Q: The target is an MSMEG_0570 family protein from Actinoplanes, or possibly one domain of it: MPERYVLARWPHGPQQRIYSPSTVVEDYFTAGQEYAVDEFVNRCREALRIASDRVQAAYGFPCSNAARSLALVERNAARYPAGEVTVEGIEA

The starting binder is a nanobody, numbered sequentially along its chain: EVQLVESGGGLVRAGGSLRLSCAASLRYLDFDDRAFGWFRQDPGKEREFVAAIFWTVDWTSYPDSVKGRFTISKDNARNAVYLQMNNLKPEDTAVYYCAVIIGGYDSAKQYFYWGQGTQVTVSS

A model of the two together, with the target as the first chain:
Amino acid sequence: MPERYVLARWPHGPQQRIYSPSTVVEDYFTAGQEYAVDEFVNRCREALRIASDRVQAAYGFPCSNAARSLALVERNAARYPAGEVTVEGIEA
Amino acid sequence: EVQLVESGGGLVRAGGSLRLSCAASLRYLDFDDRAFGWFRQDPGKEREFVAAIFWTVDWTSYPDSVKGRFTISKDNARNAVYLQMNNLKPEDTAVYYCAVIIGGYDSAKQYFYWGQGTQVTVSS
Repeated sequence: MPERYVLARWPHGPQQRIYSPSTVVEDYFTAGQEYAVDEFVNRCREALRIASDRVQAAYGFPCSNAARSLALVERNAARYPAGEVTVEGIEA
Repeated sequence: EVQLVESGGGLVRAGGSLRLSCAASLRYLDFDDRAFGWFRQDPGKEREFVAAIFWTVDWTSYPDSVKGRFTISKDNARNAVYLQMNNLKPEDTAVYYCAVIIGGYDSAKQYFYWGQGTQVTVSS
């Protein structure tokens, strides 16, 4: 199954379960590692864009859920900007 | 309730340009986290993806057949989406539909709300 969920803990904030339609997020994150908020967002943007492009190549139109995942990540980054995001896991 | 109204279609010679507009009313849905797109359809065929814009993240996507010729854009103040079509070809002739794309939990479950369509005819 190519889909993945990144489990991220925002600094002083909630866990977010981030949907990706592709395994590419495994190339961008390591379970247990912390990332500065801006770096986390940039890695999500890159990975989720690649994931959406893969859906478009396979199915003929891009993945709105990948774009939605990035939008939600950006919203949490604005709410919890100080500190680091911990990747607690990547699930299938 | 979702209502989408397309305008701007018409007859144009090959090499010409048209700009399509889509006015959106999303009474029960916010524009945030929404994808908007343009699709086109010849009679008897499936609707073909033409362009998408993802409202919040400002991503745009196009198939190779229109990349470099078509540009999708948005206007937050007017709740509108536009498709600028340049260097039009006879094969671009179709009914063009504006769409709102509502994603489910996975990529296989996407729901579409469609407008009525606007005819674009490109003559040789």

A: Every structure and outcome here is a computed prediction, and none has been confirmed by experiment.

Q: The binder's Trp59, in CDR2, rests against the target's Leu48, Arg49, Ala66, Ala67 and Leu70. Suppose W59E were introduced. What would happen to binding?

A: It would probably weaken greatly. The model no longer places the binder with any confidence. Tryptophan's broad ring covers a largely nonpolar helical surface, which a smaller, charged glutamate is presumably unable to match. The starting design remains the reference, the best so far, against which each step is judged.

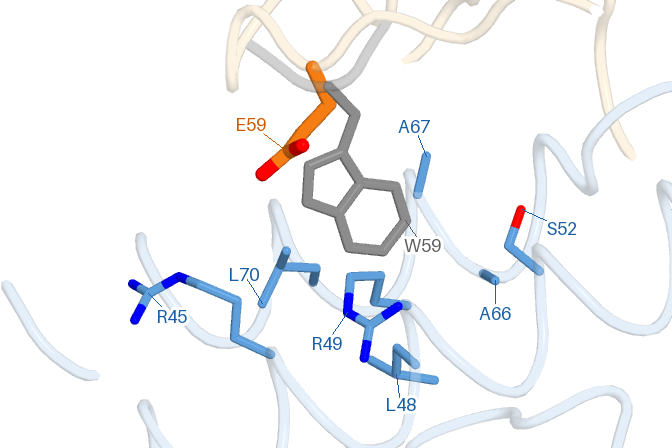
W59E by the target's Leu48, Arg49 and Leu70, with the old side chain gray, the new one orange and target residues blue. These views use one predicted model apiece and draw its polar contacts as dashes; only those that persist from model to model count as bonds in the text.

Q: Val57, also in the binder's CDR2, touches the target's Leu70 and Ala71. Would V57I be worth keeping?

A: Not especially; predicted binding barely changes. Isoleucine keeps those contacts and reaches Ala67, while the binder's Ser61 gains a hydrogen bond to the target's Arg49. The extra carbon seems to fit without a clear benefit here, so valine stays.

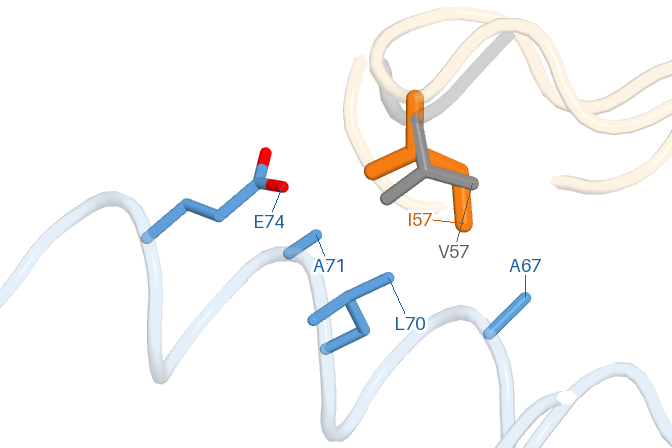
V57I beside the target's Ala67, Leu70 and Ala71.

Q: The backbone of the binder's Gly104, in CDR3, hydrogen-bonds to the target's Asn65. Does G104D make a better or a worse binder?

A: Neither; it is predicted to stay comparable. Aspartate loses that bond and only grazes Asn65 and Arg68 of the target, suggesting that the bond is dispensable. The reference is unchanged.

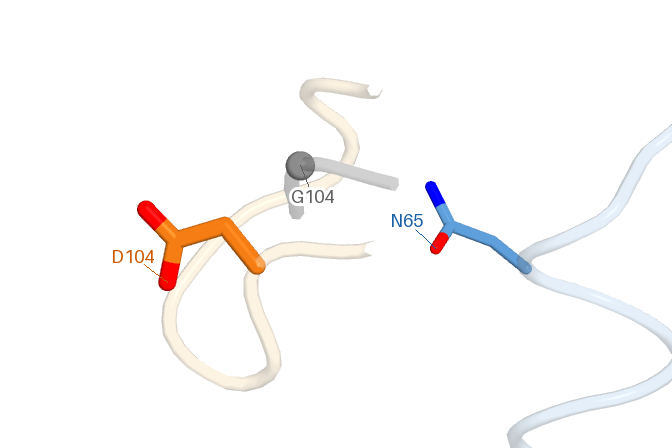
G104D near the target's Asn65.

Q: Gln110, in the binder's CDR3, lies against the target's Phe61 and hydrogen-bonds to the backbone and side chain of Ser64. Would Q110S tighten or loosen the grip?

A: Neither, likely. The shorter serine keeps the Phe61 contact but gives up the bonds, and the binder's Arg34 comes near the target's similarly charged Arg68. The lost bonds may contribute little, since polar groups can bond to water instead. Glutamine stays.

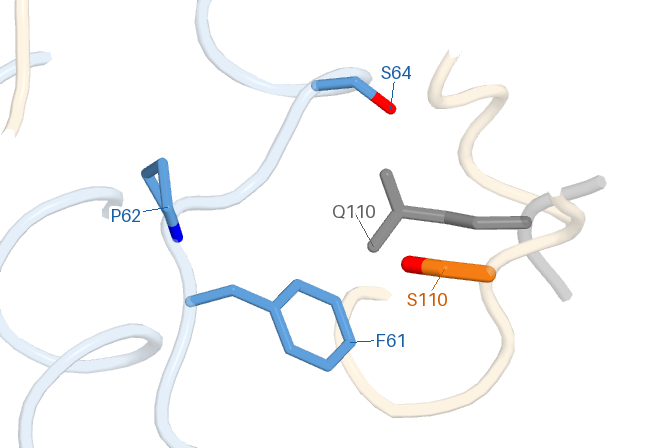
Q110S with the target's Phe61, Pro62 and Ser64.

Q: The binder's Ala35, in CDR1, only brushes the target's Ser64. Is A35M favourable or unfavourable for binding?

A: Favourable, by prediction, and it becomes the reference. Methionine packs against Ser64, its long, flexible side chain plausibly filling space that alanine leaves empty. Other binder residues adjust too. Phe54 trades the target's Pro62 and Ser64 for Arg68, Trp59 picks up Ser52, and Asp33 forms a salt bridge with Arg75. The gain may come partly from this resettling.

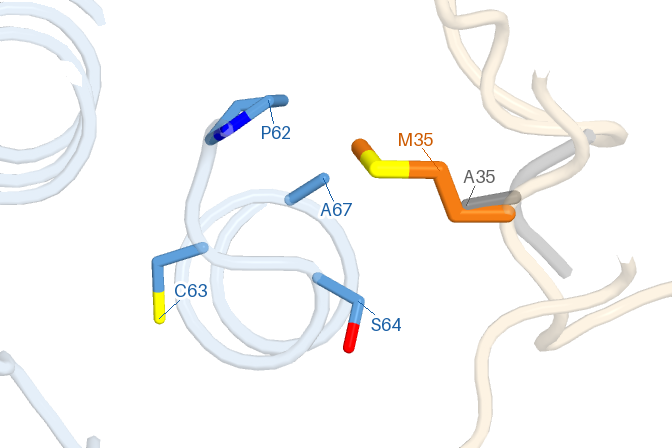
A35M beside the target's Pro62, Cys63, Ser64 and Ala67.

Q: With Met35 in place, the binder's Gln110 touches the target's Phe61 and Cys63 and hydrogen-bonds to Ser64 and the backbone of Pro62. Suppose Q110S were introduced now. What would follow?

A: Probably little change in binding. Serine again retains only Phe61, while the binder's Met35 gains contact with Pro62. Even this richer hydrogen-bond network appears to add little, and the reference stands.

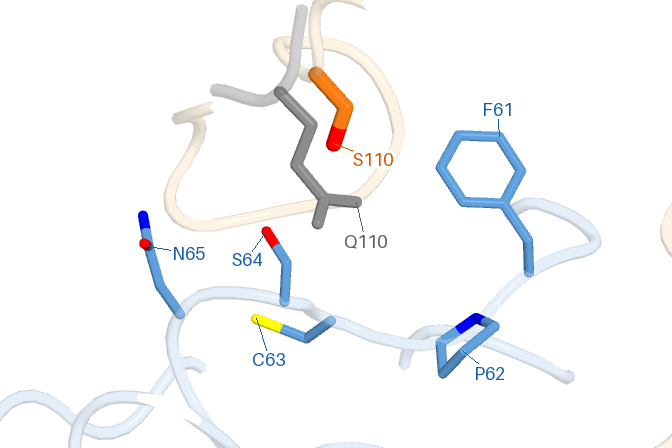
Q110S along the target's stretch from Phe61 to Asn65.

Q: Ala52, in the binder's CDR2, makes glancing contact with the target's Pro62. Would A52M be worth adopting?

A: No, predicted binding declines, so alanine stays. Methionine does pack against the target's Phe61 and Pro62, but more contact need not mean a better fit. One possibility is that it crowds a loop already held by the binder's Phe49 and Ser61.

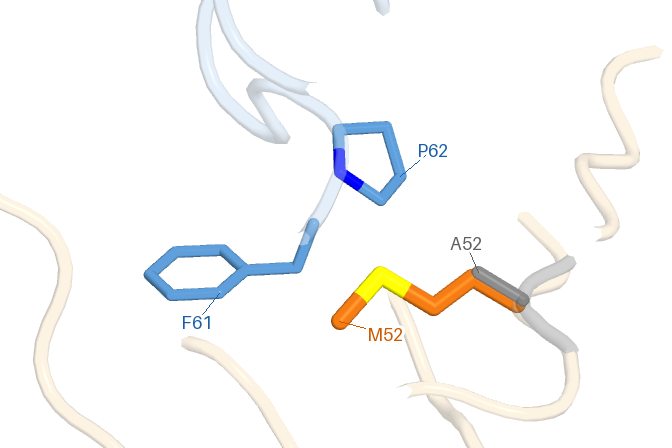
A52M next to the target's Phe61 and Pro62.

Q: The binder's Tyr105, in CDR3, hardly touches the target's Tyr19. Is the binder better or worse with Y105G?

A: Neither; the prediction is comparable. The glycine backbone hydrogen-bonds to the target's Asn65, and that of the binder's Ala108 to Glu3. The ring apparently supplies little, or the new bonds offset its loss. The substitution is not kept.

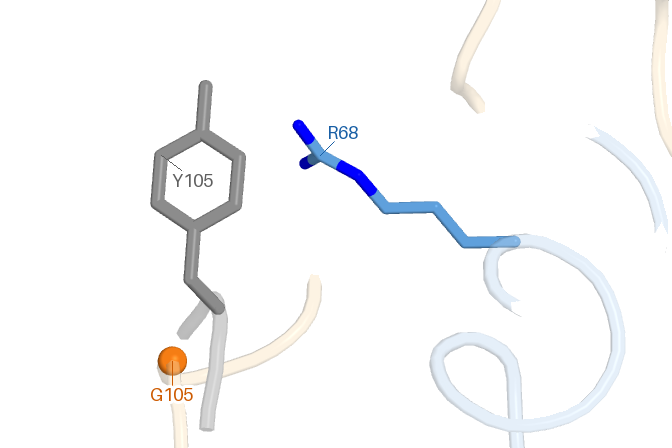
Y105G with the target's Arg68.

Q: Arg34, in the binder's CDR1, sits close to the target's Arg68, positive beside positive. Would R34D tighten or loosen the grip?

A: Loosen it, according to the model, so arginine stays. Reversing the charge might be expected to help, but aspartate finds no stable partner on the target. The binder's Trp59 loses Ser52 and its Gln110 loses the bond to Pro62, although Met35 gains contact with that proline. The cost may be indirect, through the shape of the binder's loops.

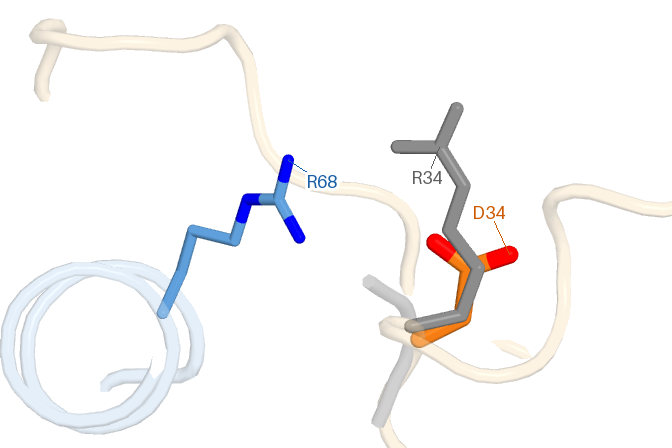
R34D near the target's Arg68.

Q: The binder's Val57 still lies against the target's Leu70 and Ala71. State whether V57R is favourable or unfavourable.

A: Strongly unfavourable in the prediction, and it is dropped. Arginine keeps Leu70 and forms a salt bridge with the target's Glu74, but leaves Ala71, and the binder's Gln110 loses its bond to Pro62. An exposed salt bridge is probably poor compensation for compact, nonpolar packing against this helix.

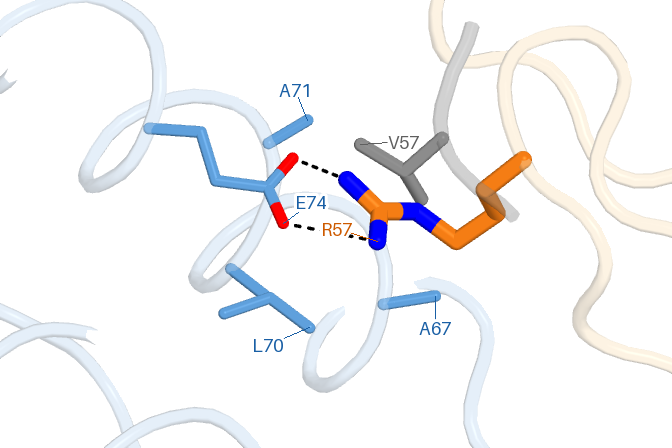
V57R with the target's Leu70, Ala71 and Glu74.

Q: Phe54, in the binder's CDR2, packs against the target's Ala67, Arg68 and Ala71. Suppose it were replaced, as F54L. What would happen?

A: Binding would likely weaken a great deal. Leucine holds only Ala67, and a new contact between the binder's Met35 and the target's Pro62 does not make up for it. Being hydrophobic seems insufficient here, where the flat, longer ring spans a turn of helix. Phenylalanine stays.

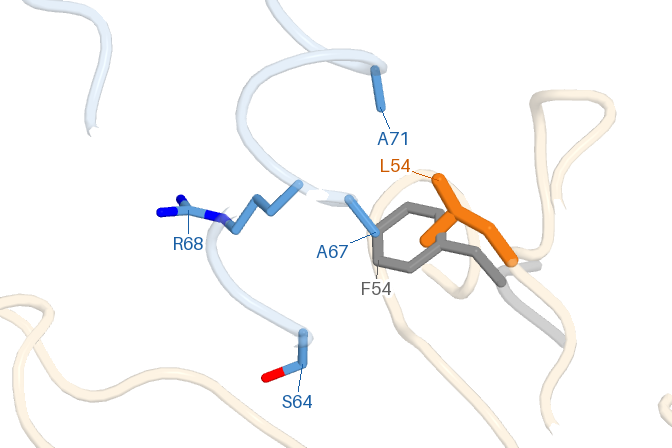
F54L facing the target's Ala67, Arg68 and Ala71.

Q: The binder's Trp59 now covers the target's Ser52 as well as Leu48, Arg49, Ala66, Ala67 and Leu70. If W59D were adopted, would it be worth keeping?

A: No, predicted binding falls sharply. As with glutamate, no reliable bound arrangement emerges. Both acids remove a large ring and put charge on a mostly nonpolar patch, and the nearby Arg49 appears unable to compensate.

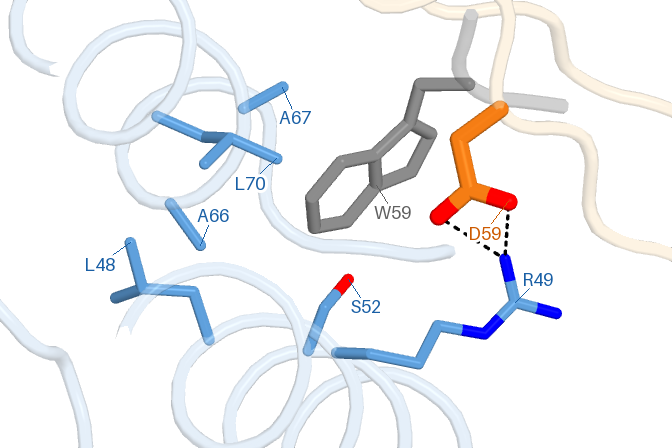
W59D among the target's Leu48, Arg49, Ser52, Ala66, Ala67 and Leu70.

Q: In the Met35 reference, the binder's Val57 contacts the target's Leu70 and Ala71. Does V57I make this version better or worse?

A: A better binder, by prediction, and the new reference carries A35M/V57I. Isoleucine adds Ala67 while staying branched and nonpolar, which should suit this surface. Yet it made the same contacts earlier without a clear gain. Met35 may have changed how the binder sits, but the contacts alone do not explain the difference.

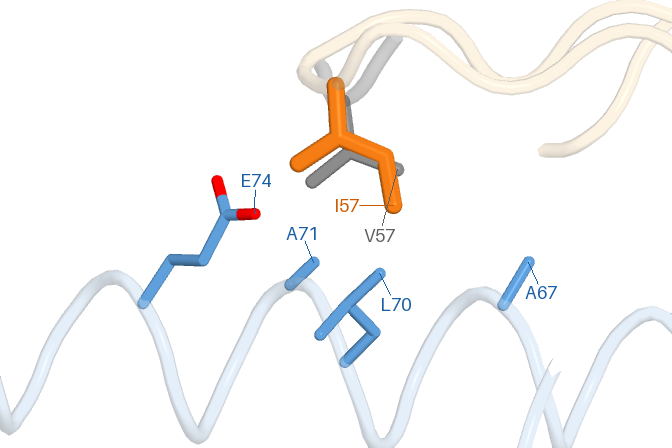
V57I against the target's Ala67, Leu70 and Ala71.

Q: Ala108, in the binder's CDR3, just skims the target's Glu3 and Tyr19. Would A108G tighten or loosen the grip?

A: Neither, most likely. Glycine makes a backbone hydrogen bond to Glu3 without a clear benefit, and the lost methyl group was probably doing little. Alanine is retained.

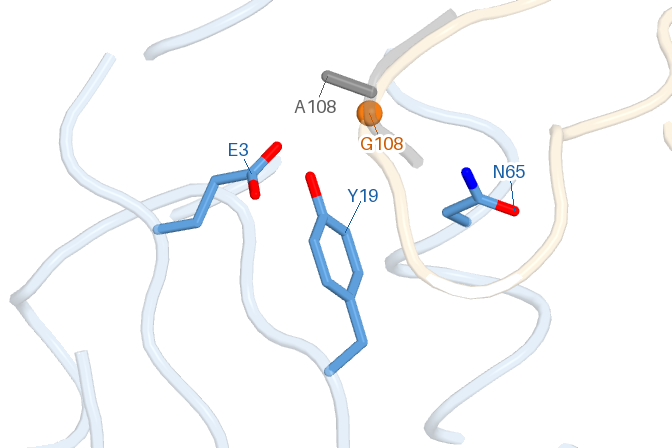
A108G near the target's Glu3, Tyr19 and Asn65.

Q: In this reference, the binder's Arg34 has no lasting contact with the target. Is R34Y favourable or unfavourable?

A: Unfavourable, the model predicts, so it is set aside. Tyrosine finds no steady contact either. In the binder's CDR3, Gly104 loses its bond to Asn65 and Gln110 loses Phe61 and its bond to Pro62, though Ala108 settles against Tyr19. Together with the aspartate result, this hints that Arg34 supports the loops, but its own contacts offer no explanation.

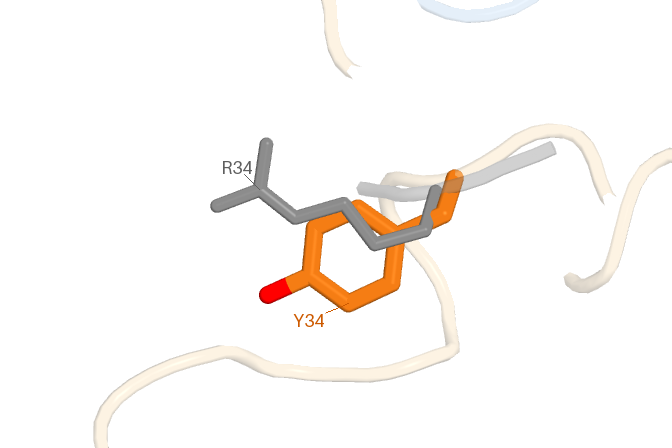
R34Y, with no target residue close enough to be drawn.

Q: The binder's Gly104 still bonds through its backbone to the target's Asn65. Suppose G104D were introduced alongside A35M/V57I. What then?

A: Probably little change in binding. This time aspartate preserves the backbone bond. Since the outcome is similar with or without it, that bond is unlikely to be decisive. Glycine stays.

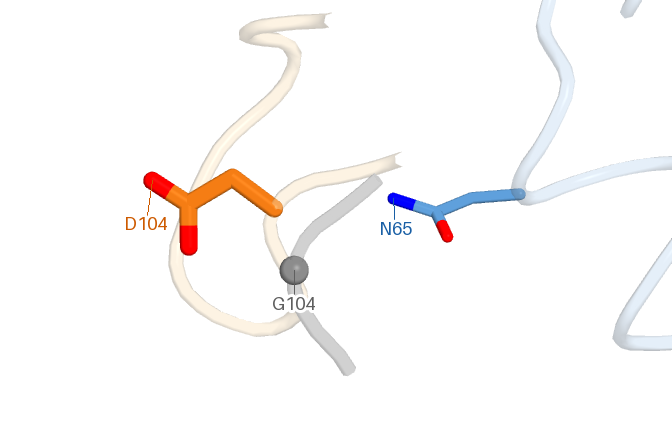
G104D beside the target's Asn65.

Q: Phe112, in the binder's CDR3, rests on the target's Phe61. Would F112L be worth keeping?

A: Not especially; computed binding is about the same, and the reference holds. Leucine still touches Phe61. Elsewhere, the binder's Ile101 joins it there, Met35 reaches Pro62, and the backbone of Ser107 bonds to Tyr19. Unlike position 54, this site seems content with a smaller nonpolar side chain, perhaps because neighbours share the packing.

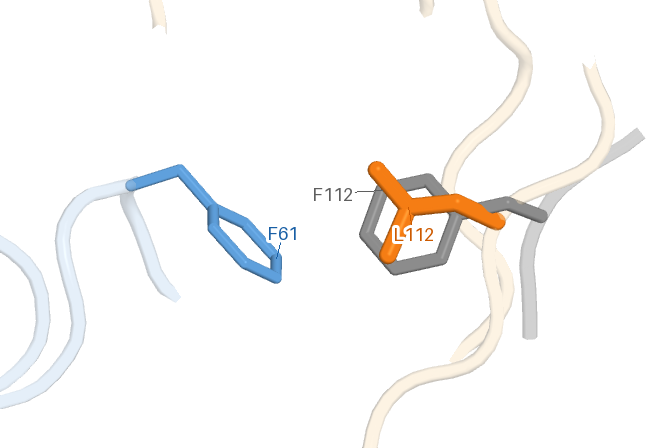
F112L against the target's Phe61.

Q: Which design comes out best overall?

A: The one carrying A35M/V57I, which is predicted to bind far better than the start, with a confidently modelled interface: EVQLVESGGGLVRAGGSLRLSCAASLRYLDFDDRMFGWFRQDPGKEREFVAAIFWTIDWTSYPDSVKGRFTISKDNARNAVYLQMNNLKPEDTAVYYCAVIIGGYDSAKQYFYWGQGTQVTVSS

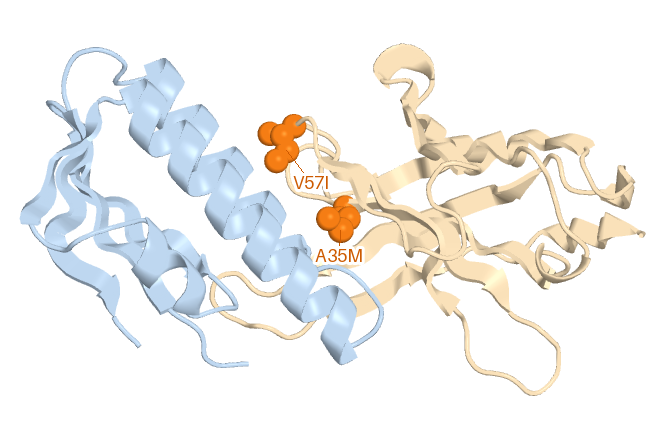
The final complex, with the target pale blue, the binder pale orange and the side chains that differ from the start as orange spheres.

Q: What does this target want from a binder?

A: The predictions favour close, nonpolar coverage of its helices, mainly from CDR2. That means the binder's large Trp59 over the target's Leu48, Arg49, Ala66, Ala67 and Leu70, aromatic Phe54 across Ala67, Arg68 and Ala71, and a branched hydrophobic residue at 57, preferably isoleucine when Met35 is present. Met35 itself supplies reach to the target's Ser64.

The target's Phe61 and Pro62 loop meets the binder's Phe39, Phe49 and Phe112, and leucine also serves at 112. The final model includes salt bridges from the binder's Asp33 to Arg68 and Arg75 and from Asp106 to Arg17, though no step tests them. Binder positions 104, 105, 108 and 110 tolerate the substitutions tried.

The predictions argue against acids at binder position 59, arginine at 57, leucine at 54, the bulk of methionine at 52, and replacing Arg34 with aspartate or tyrosine. Overall, they favour well-fitted packing over simply adding hydrogen bonds or salt bridges.